Student: The target is the bacterial plasmid addiction system poison protein: MKYQCIFTKNAEKEFSKIDSYQQKKIDTWIIHNLKNCIVPRQYGKSLSGQLQRYWSYRVGNYRIICEIDDENKRIYIMTIGHRSDIYDKMIREEDILYETEKIEDEY

The starting nanobody, numbered sequentially along its chain, is: QVQLAESGGGLVQPGGSLRLSCSASGGSFRFFKMGWYRQAPGKQRELVASITPGPGGDTNYADSVKGRFTISRDNVEKRVYLEMNNLKPEDTAVYYCNAQDDGEEYWGQGTQVTVSS

Modelled complex:
């Protein structure tokens, strides 16, 4: 069964801050490797410590941080950012990963 | 479940302008091909404008609206817009928001645009 790839509102906001050249490279990688994929964990790795529930993909110096919902076959892209600061930002601002524009029709 | 809601329709004089908005909820908006269609009384629904997914999305317009209408999208707010300038009586129709994702298609309820002198 294929996975649906869904950006959260926070992920869209953070992605929009990245320059357009890098956005295109990251978006291309997502389309080829994550959208409608069968094996979401073929690439990437789980994070450690208090972030161990998240899955991380690498595209150059950028990280795509996800929650993988195997029951509903969905990859939630929670945030995207440069490797140098994304980890600390996630720890400080975990609430913002789940911003108010909800995915209302999750079944 | 994907839901689309249009707004911004109304009555306007020839030469006037309107901005249509479509809000989306649910689904993977970023990956949708979005479009505006219109249907005048007694006519078939026709494509007005479309925009492909991804950054720098490619736009397509019906010949009758080129240079007058502009489609755009906002992936953060999950909205699609149709800026309609230099409106003509023949633009009178119900305008529908459309979303397409890998063989699945979704429609809004439509918004009326009336251009009359």
């Amino acid at each position: 069964m294929k996975y649906q790839c869904i950006f959260t509102k926070n992920a869209e906001k953070e992605f929009s801050k990245i320059d357009s050249y890098q956005q295109k490279k990251i978006d291309t990688w997502i389309i080829h490797n994550l959208k409608n994929c069968i094996v979401p964990r073929q690439y990437g790795k789980s994070l450690s410590g208090q972030l161990q529930r998240y899955w991380s993909y690498r595209v150059g110096n950028y990280r795509i941080i996800c929650e993988i919902d195997d029951e509903n076959k969905r990859i939630y892209i929670m945030t995207i950012g440069h490797r140098s600061d994304i980890y600390d930002k996630m720890i400080r601002e975990e609430d913002i990963l789940y911003e108010t524009e909800k995915i209302e029709d999750e079944y | 479940q994907v839901q689309l809601a249009e707004s911004g329709g109304g009555l306007v004089q020839p030469g006037g302008s309107l901005r249509l908005s479509c809000s989306a909820s649910g689904g993977s908006f970023r990956f949708f091909k979005m479009g505006w269609y219109r249907q005048a009384p007694g006519k078939q629904r026709e494509l007005v404008a479309s925009i492909t997914p991804g950054p720098g999305g490619d736009t397509n317009y019906a010949d009758s609206v080129k240079g007058r209408f502009t489609i755009s999208r906002d992936n953060v707010e999950k909205r699609v817009y149709l800026e309609m300038n230099n409106l003509k009586p023949e633009d009178t129709a119900v305008y529908y928001c459309n979303a397409q994702d890998d063989g699945e298609e979704y429609w809004g309820q439509g918004t009326q645009v009336t251009v009359s002198s």

Tutor: Every structure and binding outcome here comes from prediction, with nothing measured.

Student: What do the binder changes G27S and R30M do?

Tutor: Predicted affinity decreases, so the start remains the current lead. R30, in CDR1, lies against target F7, E12 and F15 and forms salt bridges with E12 and D27. Methionine cannot pair with those acids, which may matter, but the variant has no reliable pose and two changes share the result.

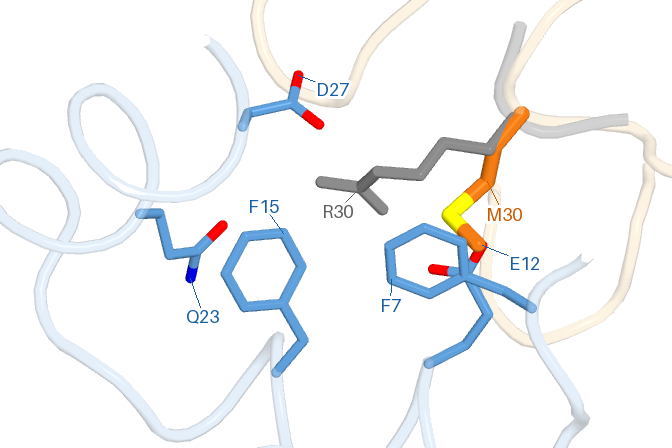
R30M overlaid on the earlier pose near target F7, E12 and D27, with the old side chain gray, the new orange and target residues blue. In every panel, a dashed line is a polar contact in that particular model; the text counts only contacts that most of the models share.

Student: How about S28R with F31P?

Tutor: Computed binding goes down. In CDR1, S28 hydrogen-bonds to the backbone of target C5, while F31 nestles among target C5, F7, I30, I31 and K35. Removing an aromatic ring from that largely hydrophobic patch is plausibly costly, though the variant's placement is uncertain.

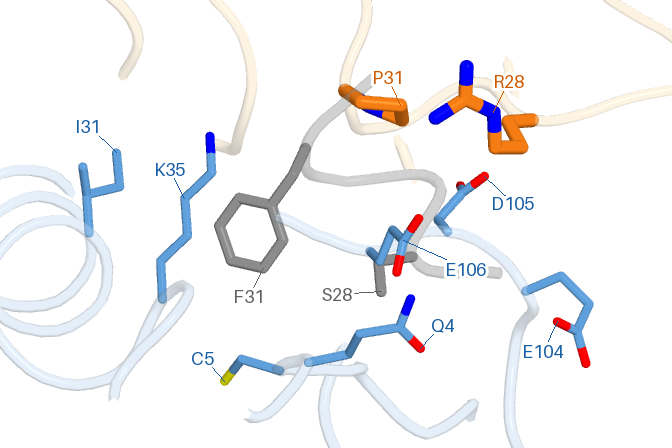
F31P and S28R with target Q4, C5, I31 and K35.

Student: And R30W with D102N?

Tutor: The pair is predicted to diminish binding. Tryptophan removes R30's charge, and asparagine neutralizes a CDR3 residue that only grazes target N36. No dependable pose shows what either does instead.

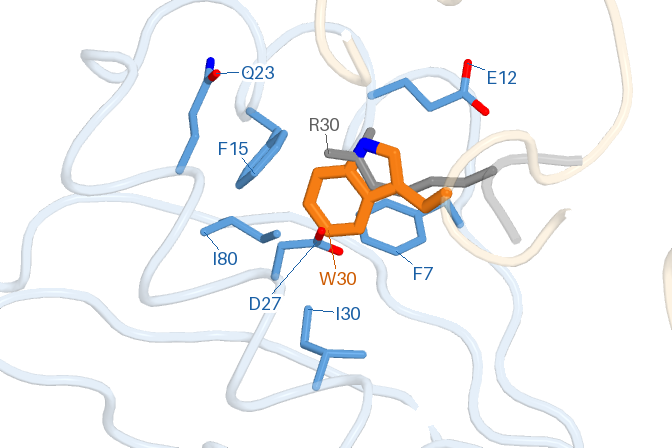
R30W beside target F7, E12, F15 and D27.

Student: What happens with P55S?

Tutor: Predicted affinity increases greatly, and this becomes the current lead. In CDR2, proline rests against target D27, whereas serine sits against Q23. Binder R30 now also contacts target D27 closely and hydrogen-bonds to Q23, while framework N75 meets target E12. Replacing rigid proline with a small polar residue may let the neighboring loops settle better.

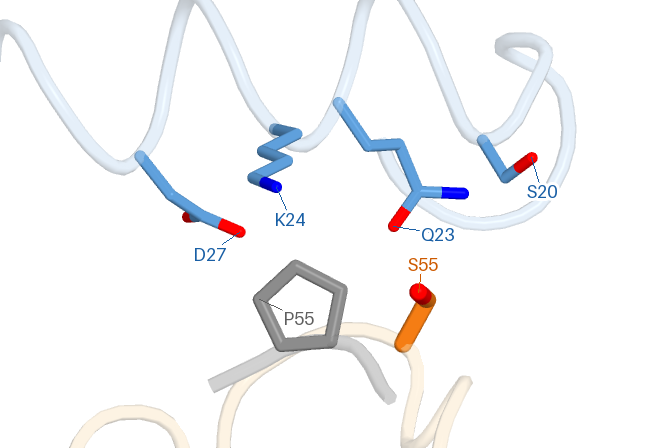
P55S among target S20, Q23, K24 and D27.

Student: With S55 carried forward, what does R30L do?

Tutor: Computed binding goes down sharply. Leucine touches target F7 and D27 but gives up both salt bridges, the Q23 hydrogen bond and the F15 contact. The pose shifts, and binder S28 loses its backbone bond, although S55 gains bonds to target D27. Hydrophobic contact alone seems insufficient at position 30.

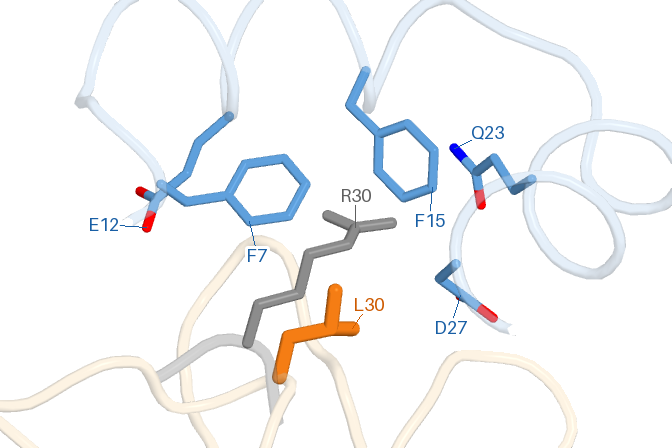
R30L with target F7, E12, Q23 and D27.

Student: What about R30H with D102S?

Tutor: Predicted affinity holds about steady, and the current lead stays. Histidine keeps contact with target F7, E12 and F15 and hydrogen-bonds to both E12 and D27. Binder position 102 trades its salt bridge to target K35, present in the current lead, for a hydrogen bond to N36, and binder S28 gains one to target Q4. Hydrogen bonding to the acids may substitute for charge pairing.

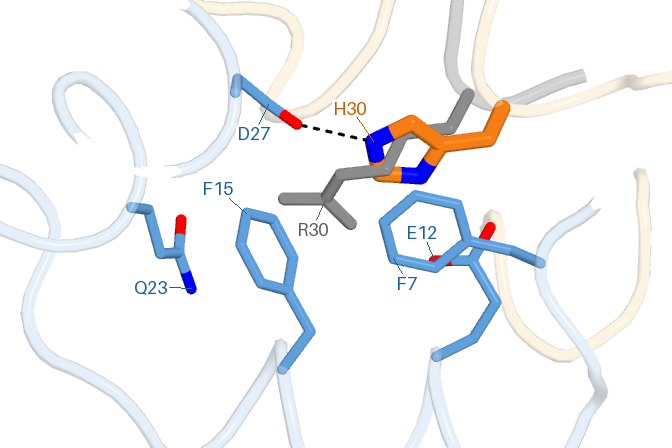
R30H near target F7, E12, F15 and D27.

Student: And R30L together with D102E?

Tutor: Predicted affinity decreases steeply, with no trustworthy pose. Glutamate preserves the charge that pairs with target K35, but leucine cannot bond to the target's acids. Since R30L alone fares similarly, it is the likelier cause.

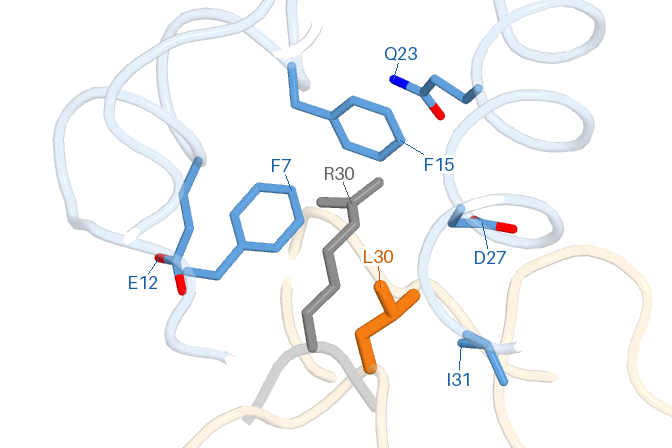
R30L alongside target F7, E12, D27 and I31.

Student: How does F31Y fare?

Tutor: Computed binding is essentially unchanged, so F31 stays. Tyrosine retains the contacts with target F7, I30, I31 and K35 and adds a hydrogen bond to D27. However, it loses target C5, and binder R30 sits less snugly against target D27. These gains and losses may cancel.

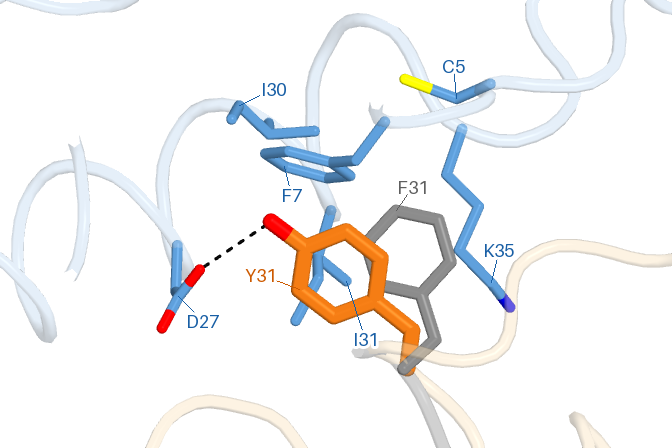
F31Y among target C5, F7, D27, I30, I31 and K35.

Student: What follows from R30P and D101E?

Tutor: They are predicted to diminish binding greatly, and the variant cannot be placed reliably. Proline removes arginine's reach and charge while constraining CDR1. In CDR3, D101 forms a salt bridge with target K35, which glutamate could in principle keep. Proline is therefore the stronger suspect, though neither change is isolated.

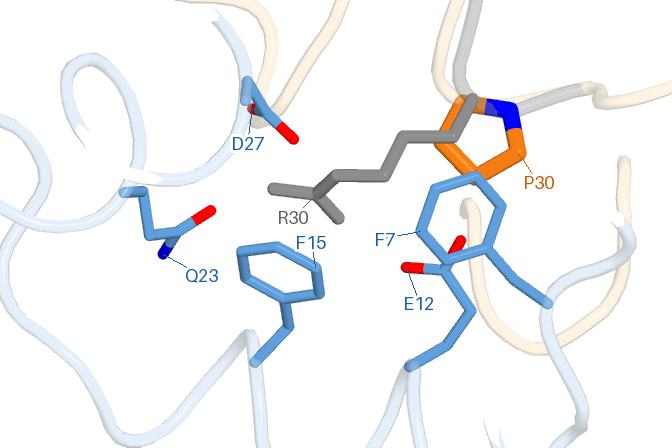
R30P overlaid on the earlier pose, near target F7, E12 and D27.

Student: What about G27W with G54S?

Tutor: Computed binding goes far down. Binder G27, in CDR1, hardly reaches target Q4, whereas tryptophan contacts target I6, Y76, E104 and D105. Position 54 in CDR2 only brushes target D27 either way. Binder S55 gains a hydrogen bond to target Q23, but R30 loses its own, along with its close fit against target D27, and binder N75 leaves target E12. The added surface may come at the expense of that arrangement.

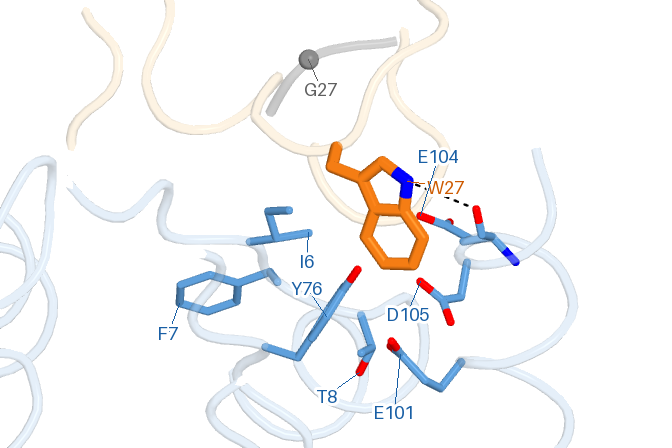
G27W with target I6, Y76, E104 and D105, the old binder overlaid on the new pose.

Student: And G27P with G54Y?

Tutor: Predicted affinity decreases markedly. Proline, like glycine, scarcely meets target Q4, while tyrosine gains contact with target I31. Again binder S55 bonds to target Q23 in place of R30, and R30 and N75 lose the same close contacts, suggesting a similar disturbance.

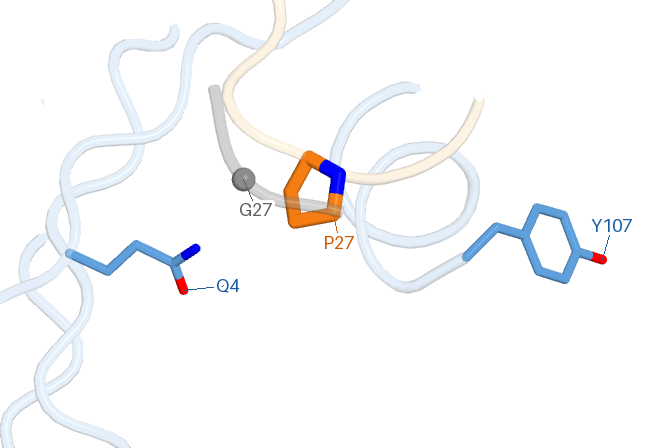
G27P near target Q4 and Y107.

Student: What does G27H do alone?

Tutor: It is predicted to diminish binding. Histidine reaches target I6, yet binder R30 and N75 suffer those same losses. This single change suggests that glycine's small size or flexibility helps CDR1 sit well.

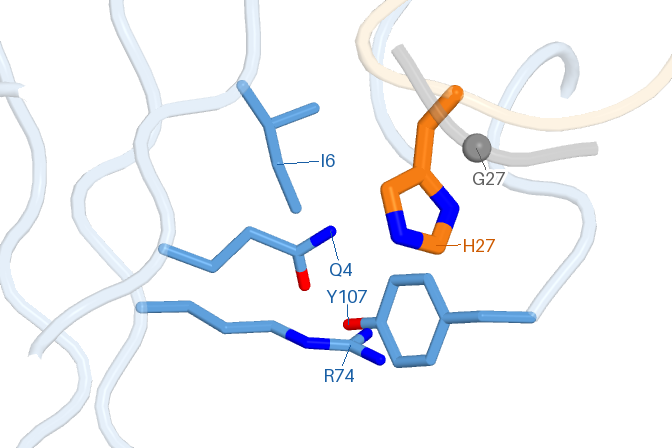
G27H with target Q4 and I6, the old binder overlaid on the new pose.

Student: What comes of G27S with R30Q?

Tutor: Predicted affinity decreases by a wide margin, and the variant's pose is uncertain. Glutamine is polar, but shorter than arginine and uncharged, so it may fail to span target E12 and D27. Losing binder G27 could also contribute.

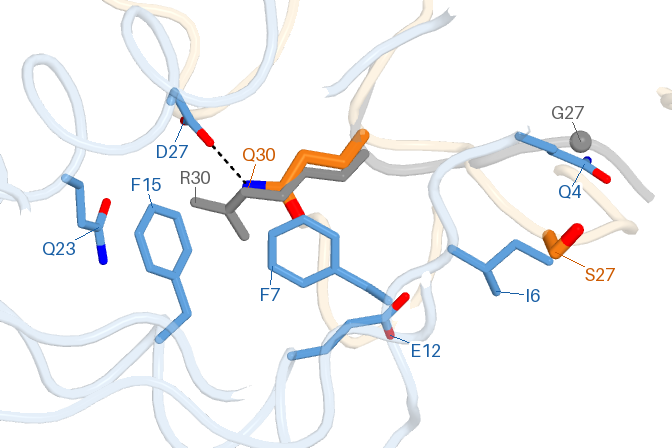
R30Q and G27S with target Q4, F7, E12 and D27.

Student: How about S28T and D102R?

Tutor: Computed binding stays roughly level, and the current lead stands. Threonine preserves the bond to target C5's backbone and adds contact with F7. Arginine forfeits the salt bridge to target K35, which it only skims. The effects could offset each other, or both could be small.

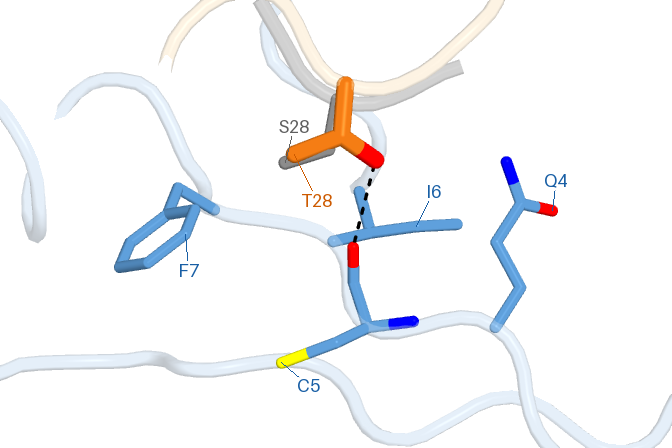
S28T beside target Q4, C5, I6 and F7.

Student: What do P53G and G56L do?

Tutor: This variant is predicted to diminish binding. Neither CDR2 position touches the target consistently, before or after, so their own contacts do not explain it. Binder S55 gains hydrogen bonds to target D27, and binder D102 one to target N36, while binder R30 loses its bond to target Q23 and its close fit against D27. An altered loop shape may be responsible.

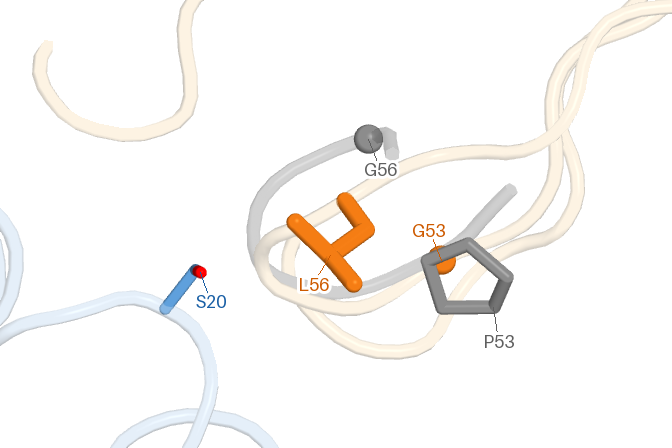
G56L and P53G with target S20.

Student: And S55H?

Tutor: Computed binding goes down sharply. Where serine simply rests against target Q23, histidine contacts and hydrogen-bonds to both S20 and Q23, and a backbone bond to D27 appears. But binder R30 loosens against target D27, and framework N75 and V76 lose target E12 and K9, respectively. The larger ring may gain locally while unseating the binder elsewhere.

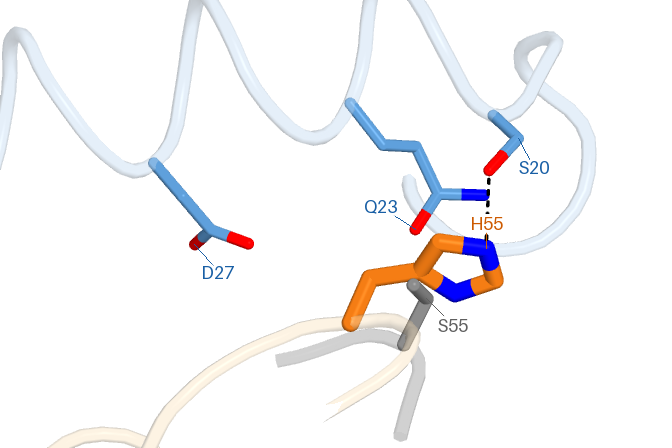
S55H among target S20, Q23 and D27.

Student: How does R30W fare by itself?

Tutor: Predicted affinity decreases greatly. No credible pose emerges, but a bulky, neutral indole probably cannot replace arginine's bonds to target E12, D27 and Q23.

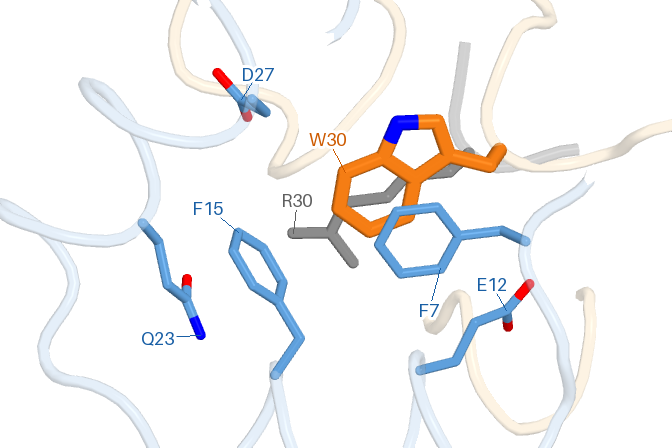
R30W with target F7, E12, F15, Q23 and D27.

Student: What about S28T with S55N?

Tutor: Together they are predicted to boost binding, and the variant becomes the current lead. Threonine again keeps the bond to target C5's backbone and adds contact with F7, plausibly through its extra methyl group. Asparagine lies against target Q23, as serine does. The new F7 contact may help, but neither change is tested alone.

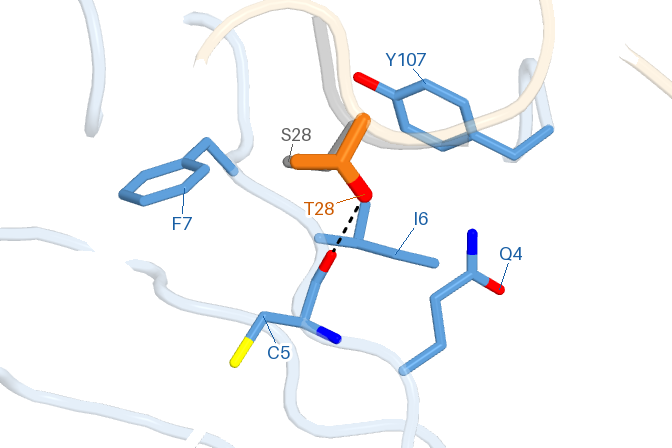
S28T near target Q4, C5, I6 and F7.

Student: Which design is best overall?

Tutor: That last variant, whose predicted affinity is far above the start's. It differs from the start by S28T and P55N, and its interface is modelled with confidence. Its sequence is: QVQLAESGGGLVQPGGSLRLSCSASGGTFRFFKMGWYRQAPGKQRELVASITPGNGGDTNYADSVKGRFTISRDNVEKRVYLEMNNLKPEDTAVYYCNAQDDGEEYWGQGTQVTVSS

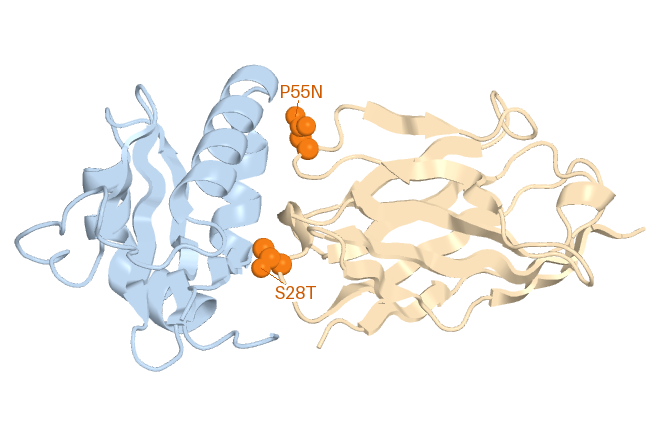
The final complex, with the target pale blue, the binder pale orange and the changed side chains, T28 and N55, as orange spheres.

Student: So what does this target want from a binder?

Tutor: The predictions favor an interface centered on CDR1. Binder position 30 needs a side chain that lies against target F7 and F15 while bonding to both E12 and D27: arginine, or possibly histidine. Position 31 suits phenylalanine or tyrosine against target F7, I30 and I31, and position 28 a small hydroxyl residue that bonds to target C5's backbone.

Around that core, they favor a compact polar residue, serine or asparagine, at binder position 55 beside target Q23. Framework N75 and V76 rest on the target helix bearing K9, E12 and K13. Binder D101 and D102 pair with target K35, though D102 appears more replaceable.

They disfavor hydrophobic residues at binder position 30, proline in CDR1, proline or histidine at 55, and replacing G27. Extra contacts at the edge tend not to raise computed binding when they loosen R30 and the framework.